Researcher: The surface to cover is on a putative quinol monooxygenase from Oxalobacteraceae. It combines helices with a neighbouring strand and nearby loops, so greasy side chains sit close to charged and polar ones. The binder is a nanobody, and both chains are numbered sequentially from their first residue.

Target sequence: MQELIVIATLSAKPGHEAVIKAAVERIVPPTRAEDGCTRYDPHIDLEHPGRYVIVEAWRDAEAHQRHLATPHFLELVKTIDGLADIQILKLNQLL

Starting nanobody, the first parent sequence: EVQLVESGGGVVQPGGSLRLSCVASRITDDLDFMAWYRQTPGNQRDWLATIILEDITFYADSVKGRFTVSRDNAKNTVYLQMNSLRPEDTALYYCRDYFRGYWGQGTLVTVSS

The two are predicted to dock like this:
């Protein structure tokens, strides 16, 4: 079965960039340790400071769904709700 | 194709209640990461509530204790139960599917005597 690719974009509201950056940094180690997480790499958008993009790969959709229930994911959502806009793409790799 | 449709808005007196619905038509039934927002004229949309999976919920301080988000997978629907409504709750209310990036068209709630 093909891996699930996820592109998560978090755009901090003005004045909240440091809080959002720290929240992204905190979720990385525990997410990378999850069974079925094969890639979890945060990036800073060169054109838009305060916009963070996480490139993710998951063994399958079930692994990603389990991620949604983890304490570290829920803490991220609690931290960023109201302080950042969230956009998520779920993708199959084309080639 | 239309992906999210909000309904249940209307005119209500202060202290009243409304239940908003957000129906996902033609979309998969995995409403796993959904939220409600509202918007007043001239302002950005304000986050109100998030529901993750079946029943993990978060609320903005301004609505905590008065609003409840829930979902019904059999009806492909997310609800916002709004109690103890105040004039400042007057707004256009939107649901959002974070995983598909969809917004609905909005449903208007007016709280006035």
């Amino acid at each position: 079965m093909q891996e699930l690719i996820v592109i998560a974009t978090l755009s901090a509201k003005p004045g909240h960039e440091a809080v959002i950056k720290a929240a992204v940094e905190r979720i990385v180690p525990p997410t990378r340790a999850e069974d079925g997480c094969t890639r979890y790499d945060p990036h800073i958008d060169l054109e838009h400071p305060g916009r963070y993009v996480i490139v993710e790969a998951w063994r399958d959709a079930e692994a990603h769904q389990r991620h949604l229930a983890t304490p570290h994911f829920l803490e991220l959502v609690k931290t960023i709700d109201g302080l950042a806009d969230i956009q998520i793409l779920k993708l199959n790799q084309l080639l | 194709e239309v992906q999210l449709v909000e309904s249940g808005g209307g005119v209500v007196q202060p202290g009243g209640s409304l239940r908003l619905s957000c129906v996902a038509s033609r979309i998969t039934d995995d409403l796993d990461f959904m939220a409600w927002y509202r918007q007043t004229p001239g302002n950005q949309r304000d986050w109100l509530a998030t529901i993750i999976l079946e029943d993990i919920t978060f609320y903005a301080d301004s609505v905590k204790g008065r609003f409840t988000v829930s979902r019904d997978n059999a009806k492909n629907t997310v609800y916002l139960q709004m109690n103890s409504l105040r004039p400042e709750d007057t707004a256009l209310y939107y649901c959002r599917d974070y995983f598909r990036g969809y917004w609905g068209q909005g449903t208007l709630v007016t709280v006035s005597s």

How does this nanobody sit on that surface?

Modeller: All three CDRs take part. In CDR1, F33 packs on the target's F73, V77 and I88, while D30 pairs with the target's K90 and D32 hydrogen-bonds to its Q65. In CDR2, I52, L53, I56 and F58 lie along the target's helices, from L68 to K78, and T50 hydrogen-bonds to the target's D81. In CDR3, R96, Y98 and F99 reach the strand around the target's I86 and I88. Framework residue W47 rests on the target's D81 and G82. Structures and rankings alike are computed: each effect comes from a structure prediction model's assessment of the interface, and no experiment has confirmed it.

Researcher: Take CDR1 first, with F33→M. The phenylalanine packs on the target's F73, V77 and I88. What does methionine do there?

Modeller: This candidate ranks worse in the predictions, so the parent sequence stays as it is. M33 still packs on the target's F73 and V77 but loses I88. The pose also shifts, with the salt bridge to the target's K90 passing from D30 to D32, which gives up its bond to Q65. Methionine is greasy but not aromatic, and the likely reason is that it fills this pocket less well than a flat ring.

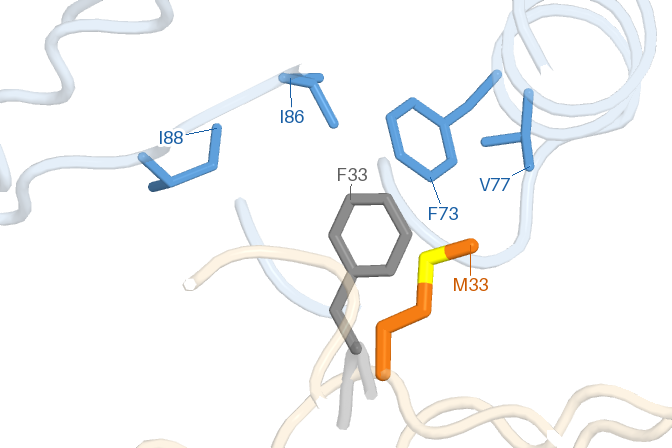
F33→M in CDR1, with the old side chain gray, the new one orange and the target's F73, V77, I86 and I88 blue. In every panel, a dashed line is a polar contact in that particular model; the text follows the consensus of the predictions, so the two can differ.

Researcher: In CDR2, F58 packs on the target's L74, V77 and K78. The substitution is F58→D, which puts an acid near a lysine.

Modeller: The aspartate does form a salt bridge with the target's K78, yet the substitution is computed to be strongly unfavorable, and F58 remains. The pose shifts, and F33 loses its contact with the target's I88. R96 and D32 gain salt bridges, to the target's D81 and K90, without rescuing the ranking. A plausible reading is that one charge pair doesn't repay the loss of a large greasy side chain beside L74 and V77.

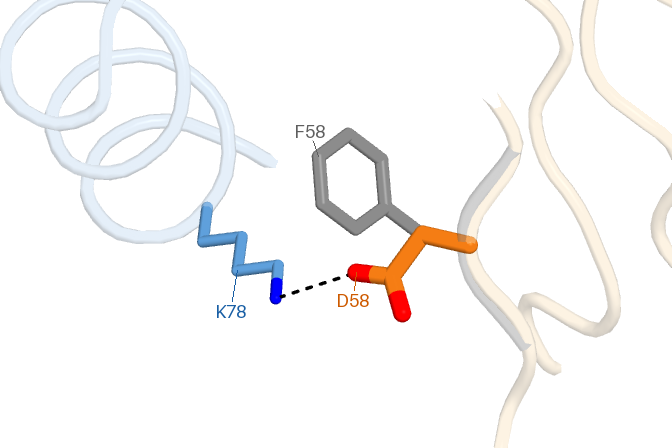
F58→D in CDR2, with the old binder laid onto the new pose and the target's K78 drawn.

Researcher: Now CDR3. Y98 packs on the target's I86, and the substitution is Y98→S.

Modeller: Far worse, by the predicted ranking, so the parent sequence keeps its tyrosine. S98 makes only slight contact with the target's I86 and Q87, and T50, over in CDR2, loses its hydrogen bond to D81. Serine is probably too small to cover the isoleucine that the tyrosine ring rests on.

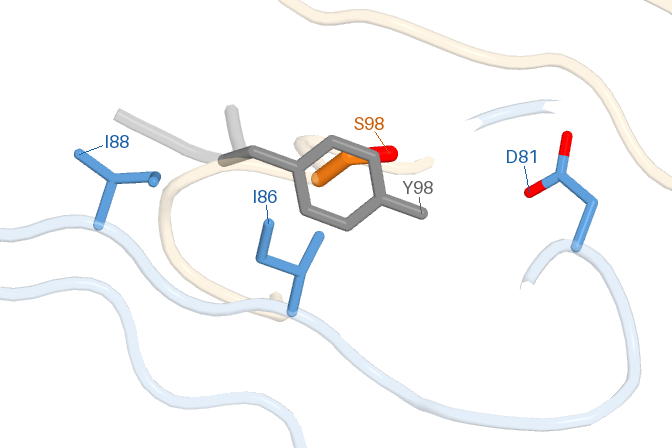
Y98→S in CDR3, with the target's D81, I86 and I88 drawn.

Researcher: Two positions earlier, the side chain of R96 hydrogen-bonds to the backbone of the target's I86. What about R96→S?

Modeller: It is computed to be strongly unfavorable, and R96 stays. The model doesn't settle on a reliable placement for this candidate, so no new contacts can be read from it. Serine is short and uncharged, and presumably can't stand in for arginine's long reach.

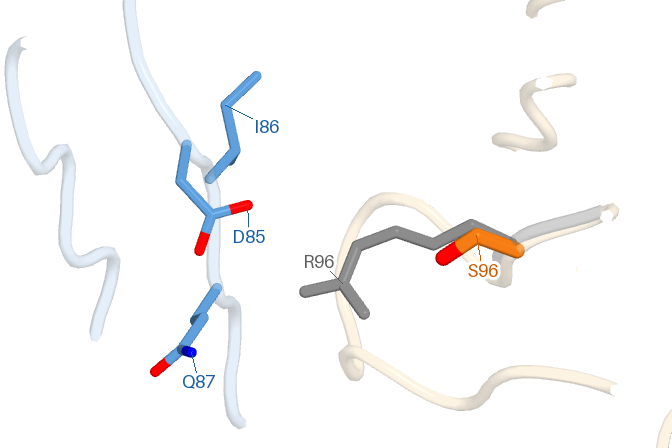
R96→S in CDR3, with the variant laid onto the earlier design's pose and the target's D85, I86 and Q87 drawn.

Researcher: T50 in CDR2 hydrogen-bonds to the target's D81. With T50→K, a positive charge comes up against that acid.

Modeller: On paper the charges match, but the candidate ranks far worse and is not carried forward. Here too the predicted placement is too uncertain to interpret contact by contact. The likely problem is size, since lysine is much longer than threonine and may not fit where the small side chain does.

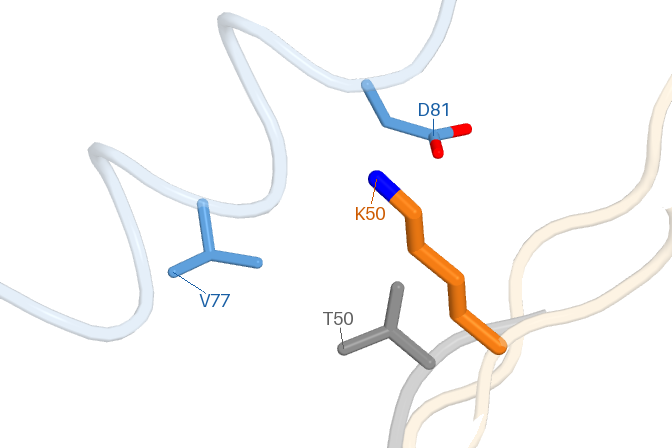
T50→K in CDR2, with the target's V77 and D81 drawn.

Researcher: L53, also in CDR2, packs on the target's L68 and A69. The substitution is L53→Y, larger and with a hydroxyl.

Modeller: Y53 is computed to be unfavorable, so leucine is kept. The new side chain hydrogen-bonds to the backbone of the target's Q65 and packs on Q65 and L68, but its contact with A69 goes. Elsewhere, D32 loses its bond to Q65 while R96 gains a salt bridge with the target's D85. Tyrosine's extra bulk is a reasonable suspect, as the gains evidently don't offset what is disturbed.

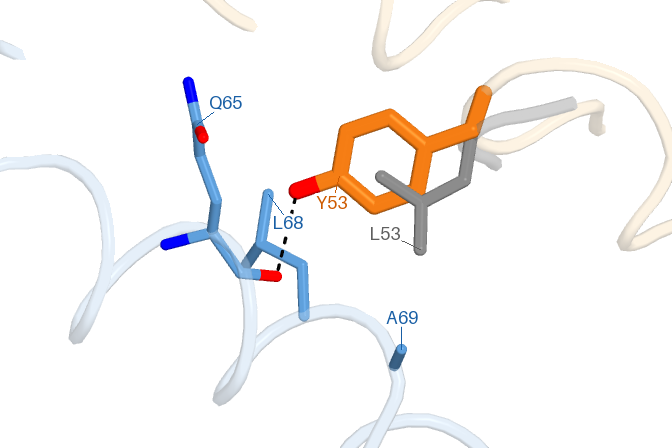
L53→Y in CDR2, with the target's Q65, L68 and A69 drawn.

Researcher: At the far end of CDR3, R100 only grazes the target's I88. What does R100→K do, keeping the charge?

Modeller: It ranks better in the predictions, and the parent sequence now carries K100. The lysine itself has only faint contact with the target's Q87 and I88. The visible change is at R96, which gains a salt bridge with the target's D85. That bridge also appears with Y53, which ranks worse, so it can't be the whole explanation, and the contacts leave the cause open.

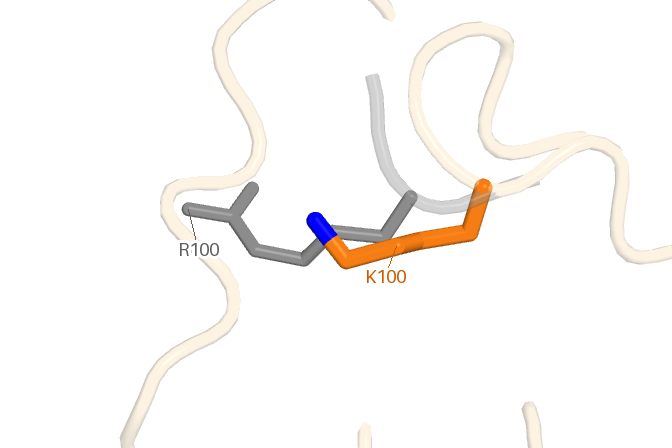
R100→K in CDR3, with no target residue close enough to be drawn.

Researcher: Back to F58, which packs on the target's L74, V77 and K78. This time the substitution is F58→I, greasy but without a ring.

Modeller: The ranking is about the same, and the parent sequence keeps F58. I58 packs on the same three target residues. W47 and Y98 each gain a hydrogen bond to the target's D81, while L53 loses contact with Q65. Set beside the poor result for aspartate, this suggests that the position needs a greasy side chain more than an aromatic one.

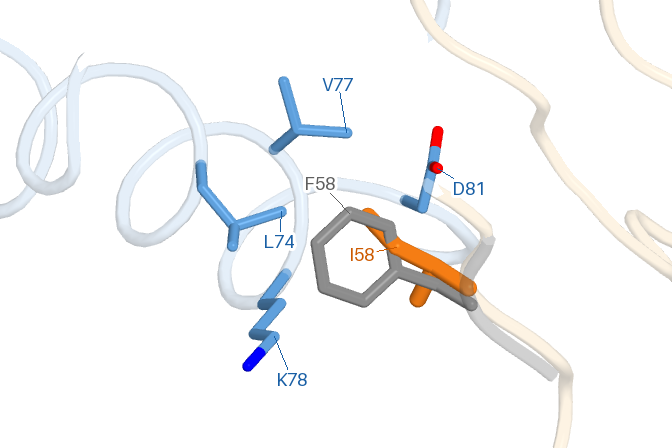
F58→I in CDR2, with the target's L74, V77, K78 and D81 drawn.

Researcher: F99 in CDR3 packs on the target's H64, L68, I88 and K90, a mixed patch. The substitution is F99→Y, which adds only a hydroxyl.

Modeller: Tyrosine is computed to be favorable here, and Y99 joins K100 in the parent sequence. It gains a hydrogen bond to the target's H64 and still packs on I88 and K90. The simplest inference is that the ring keeps much of its greasy contact while the hydroxyl satisfies a polar neighbour.

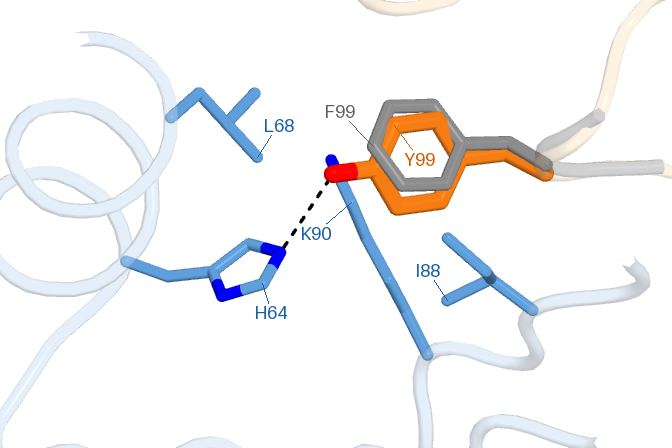
F99→Y in CDR3, with the target's H64, L68, I88 and K90 drawn.

Researcher: T28 sits in CDR1 and has no steady contact with the target. Does T28→I matter?

Modeller: It ranks worse, so threonine stays. I28 has no steady target contact either, and nothing in the listed contacts explains the drop.

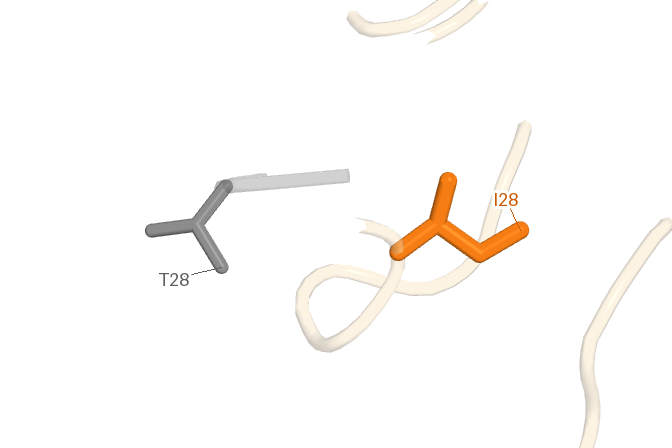
T28→I in CDR1, with the old binder laid onto the new pose and no target residue close enough to be drawn.

Researcher: In the current parent sequence, R96 forms a salt bridge with the target's D85 as well as its side-chain bond to the backbone of I86. What happens with R96→V?

Modeller: The substitution is computed to be strongly unfavorable, and arginine is retained. V96 has no steady contact with the target, so both interactions vanish. Valine has neither charge nor hydrogen-bonding ability in its side chain, which fits the earlier result with serine.

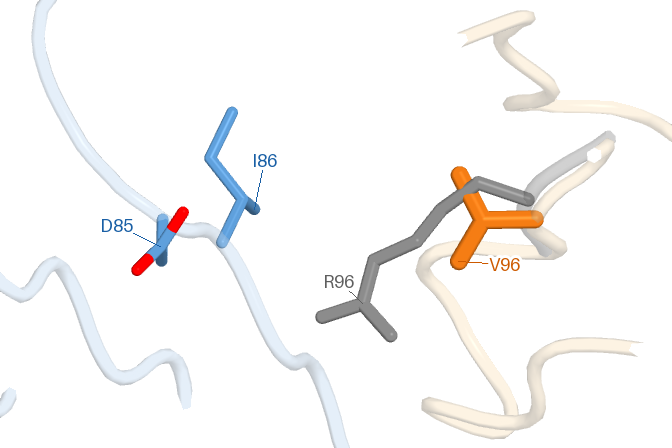
R96→V in CDR3, with the target's D85 and I86 drawn.

Researcher: K100 has only faint contact with the target's Q87 and I88. K100→G removes the side chain altogether.

Modeller: This candidate ranks better, and G100 replaces K100 in the parent sequence. The glycine's backbone now hydrogen-bonds with the backbone of the target's I88. Perhaps, with no side chain in the way, the loop can come closer to the strand.

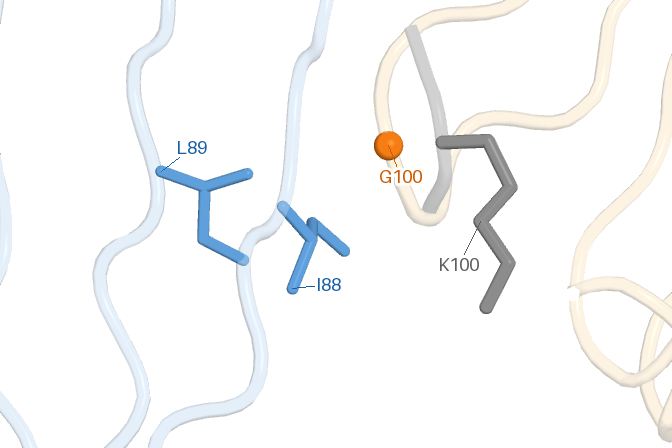
K100→G in CDR3, with the target's I88 and L89 drawn.

Researcher: Y98 packs on the target's I86, and its backbone hydrogen-bonds with that of I88. Y98→F takes away just the hydroxyl.

Modeller: Phenylalanine ranks worse, so Y98 stays. Its listed contacts are unchanged: F98 still packs on I86 and keeps the backbone bond with I88. The hydroxyl seems to be worth something, but the contacts don't show what.

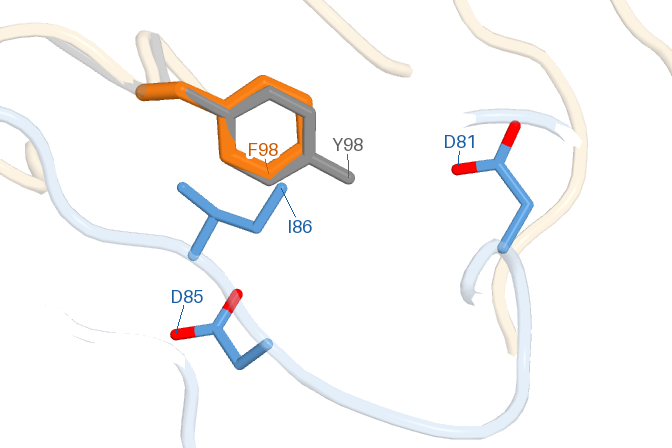
Y98→F in CDR3, with the target's D81, D85 and I86 drawn.

Researcher: G100 has its backbone bond with the target's I88. What if G100→F offers that strand a large greasy ring?

Modeller: It is computed to be unfavorable, and glycine is kept. F100 touches the target's Q87 and I88 only lightly, and the backbone bond is gone. The ring's bulk probably holds the loop away from the strand.

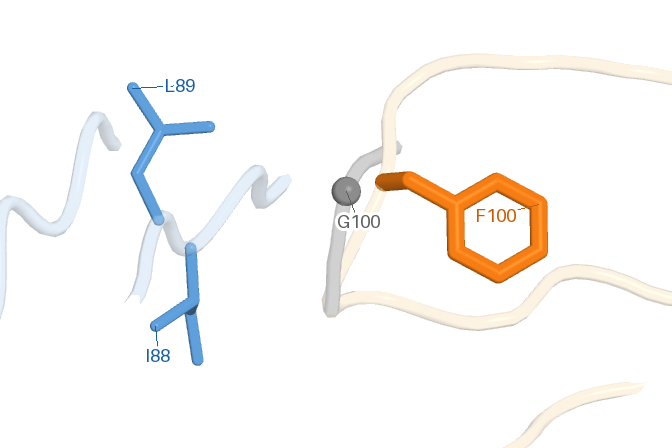
G100→F in CDR3, with the target's I88 and L89 drawn.

Researcher: Then a much smaller side chain at the same place, G100→S, set against the same backbone bond with I88.

Modeller: Serine also ranks worse than the parent sequence, which keeps G100. Contact with the target's Q87 and I88 is again slight, and the backbone bond is lost. Even a small side chain appears to cost something here.

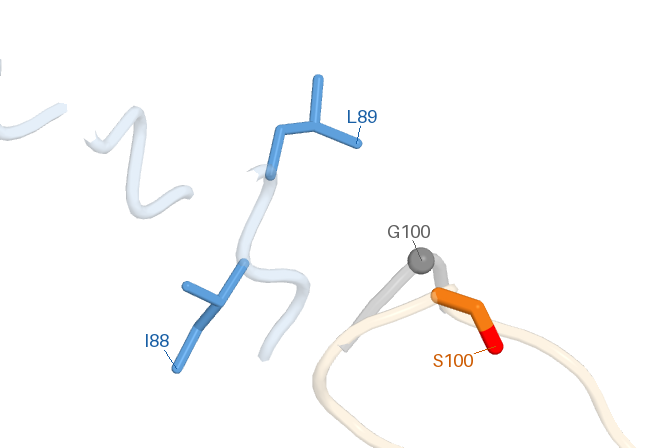
G100→S in CDR3, with the target's I88 and L89 drawn.

Researcher: Y99 hydrogen-bonds to the target's H64 and packs on H64, L68, I88 and K90. The substitution is Y99→L.

Modeller: Leucine is computed to be unfavorable, and Y99 remains. L99 packs on the target's I88 and K90 but loses H64 and L68. It has neither ring nor hydroxyl, so it likely covers less of the patch and leaves the histidine without its polar partner.

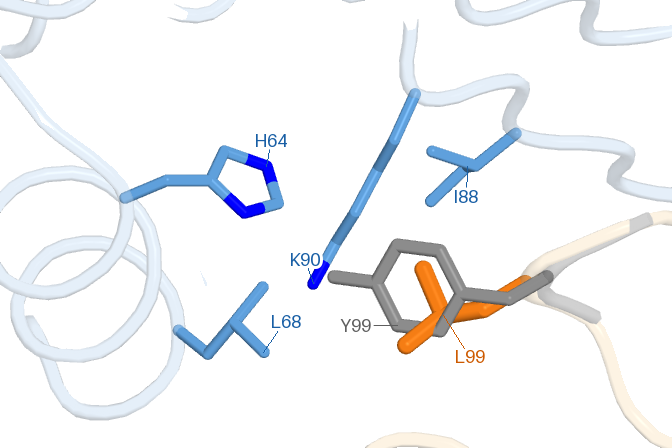
Y99→L in CDR3, with the target's H64, L68, I88 and K90 drawn.

Researcher: T50 again, with its hydrogen bond to the target's D81. T50→I is similar in shape but greasier.

Modeller: This one ranks worse, and threonine is kept. I50 makes only light contact with the target's V77 and D81, and W47 loses its packing on G82. Isoleucine's side chain can't hydrogen-bond, which probably leaves D81 poorly served.

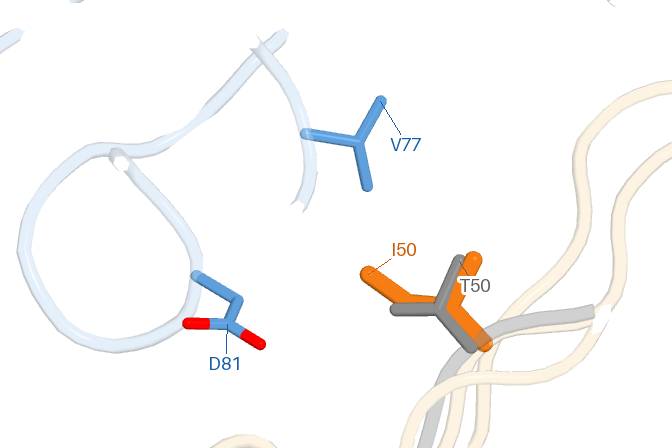
T50→I in CDR2, with the target's V77 and D81 drawn.

Researcher: Which sequence stands as the overall best, and how does it differ from the starting one?

Modeller: It is the parent sequence with Y99 and G100, two substitutions away from the start in neighbouring CDR3 positions. It ranks far better than the starting nanobody, and its interface is predicted with confidence, though whether it binds is unknown.

Overall best sequence: EVQLVESGGGVVQPGGSLRLSCVASRITDDLDFMAWYRQTPGNQRDWLATIILEDITFYADSVKGRFTVSRDNAKNTVYLQMNSLRPEDTALYYCRDYYGGYWGQGTLVTVSS

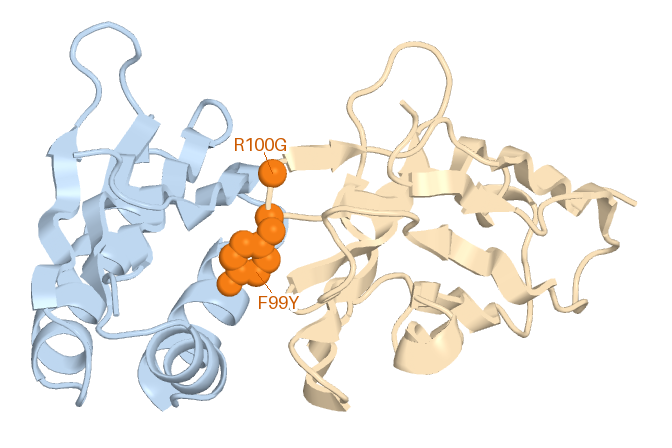
The whole final complex, with the target pale blue, the binder pale orange and the side chains that differ from the start shown as orange spheres.

Researcher: What, then, does this target want from a binder?

Modeller: The predictions favor a greasy core with a few well-placed polar contacts. Against the target's helices, position 58 wants a greasy side chain, where phenylalanine and isoleucine do about equally well and aspartate does badly. Position 53 favors leucine over tyrosine, and position 33 favors phenylalanine over methionine, though each rests on a single comparison.

Near the target's D81, position 50 favors a small side chain that can hydrogen-bond. Lysine fails despite its matching charge, and isoleucine also ranks worse.

Along the strand, R96 looks hardest to replace, as serine and valine both rank far worse. It serves the backbone of I86 and, in the best design, the acid D85. Position 98 favors tyrosine: serine costs much, phenylalanine less, for reasons the contacts leave unclear. Position 99 favors an aromatic ring with a hydroxyl, facing H64 and the greasy and charged residues around it. Position 100 favors glycine, whose backbone can meet that of I88, over every side chain tried there.

What to avoid, then, is a charge placed in the greasy core, even beside an opposite charge, and bulk where the loop needs to lie close. T28 adds a caution: a residue with no steady target contact can still affect the predicted ranking.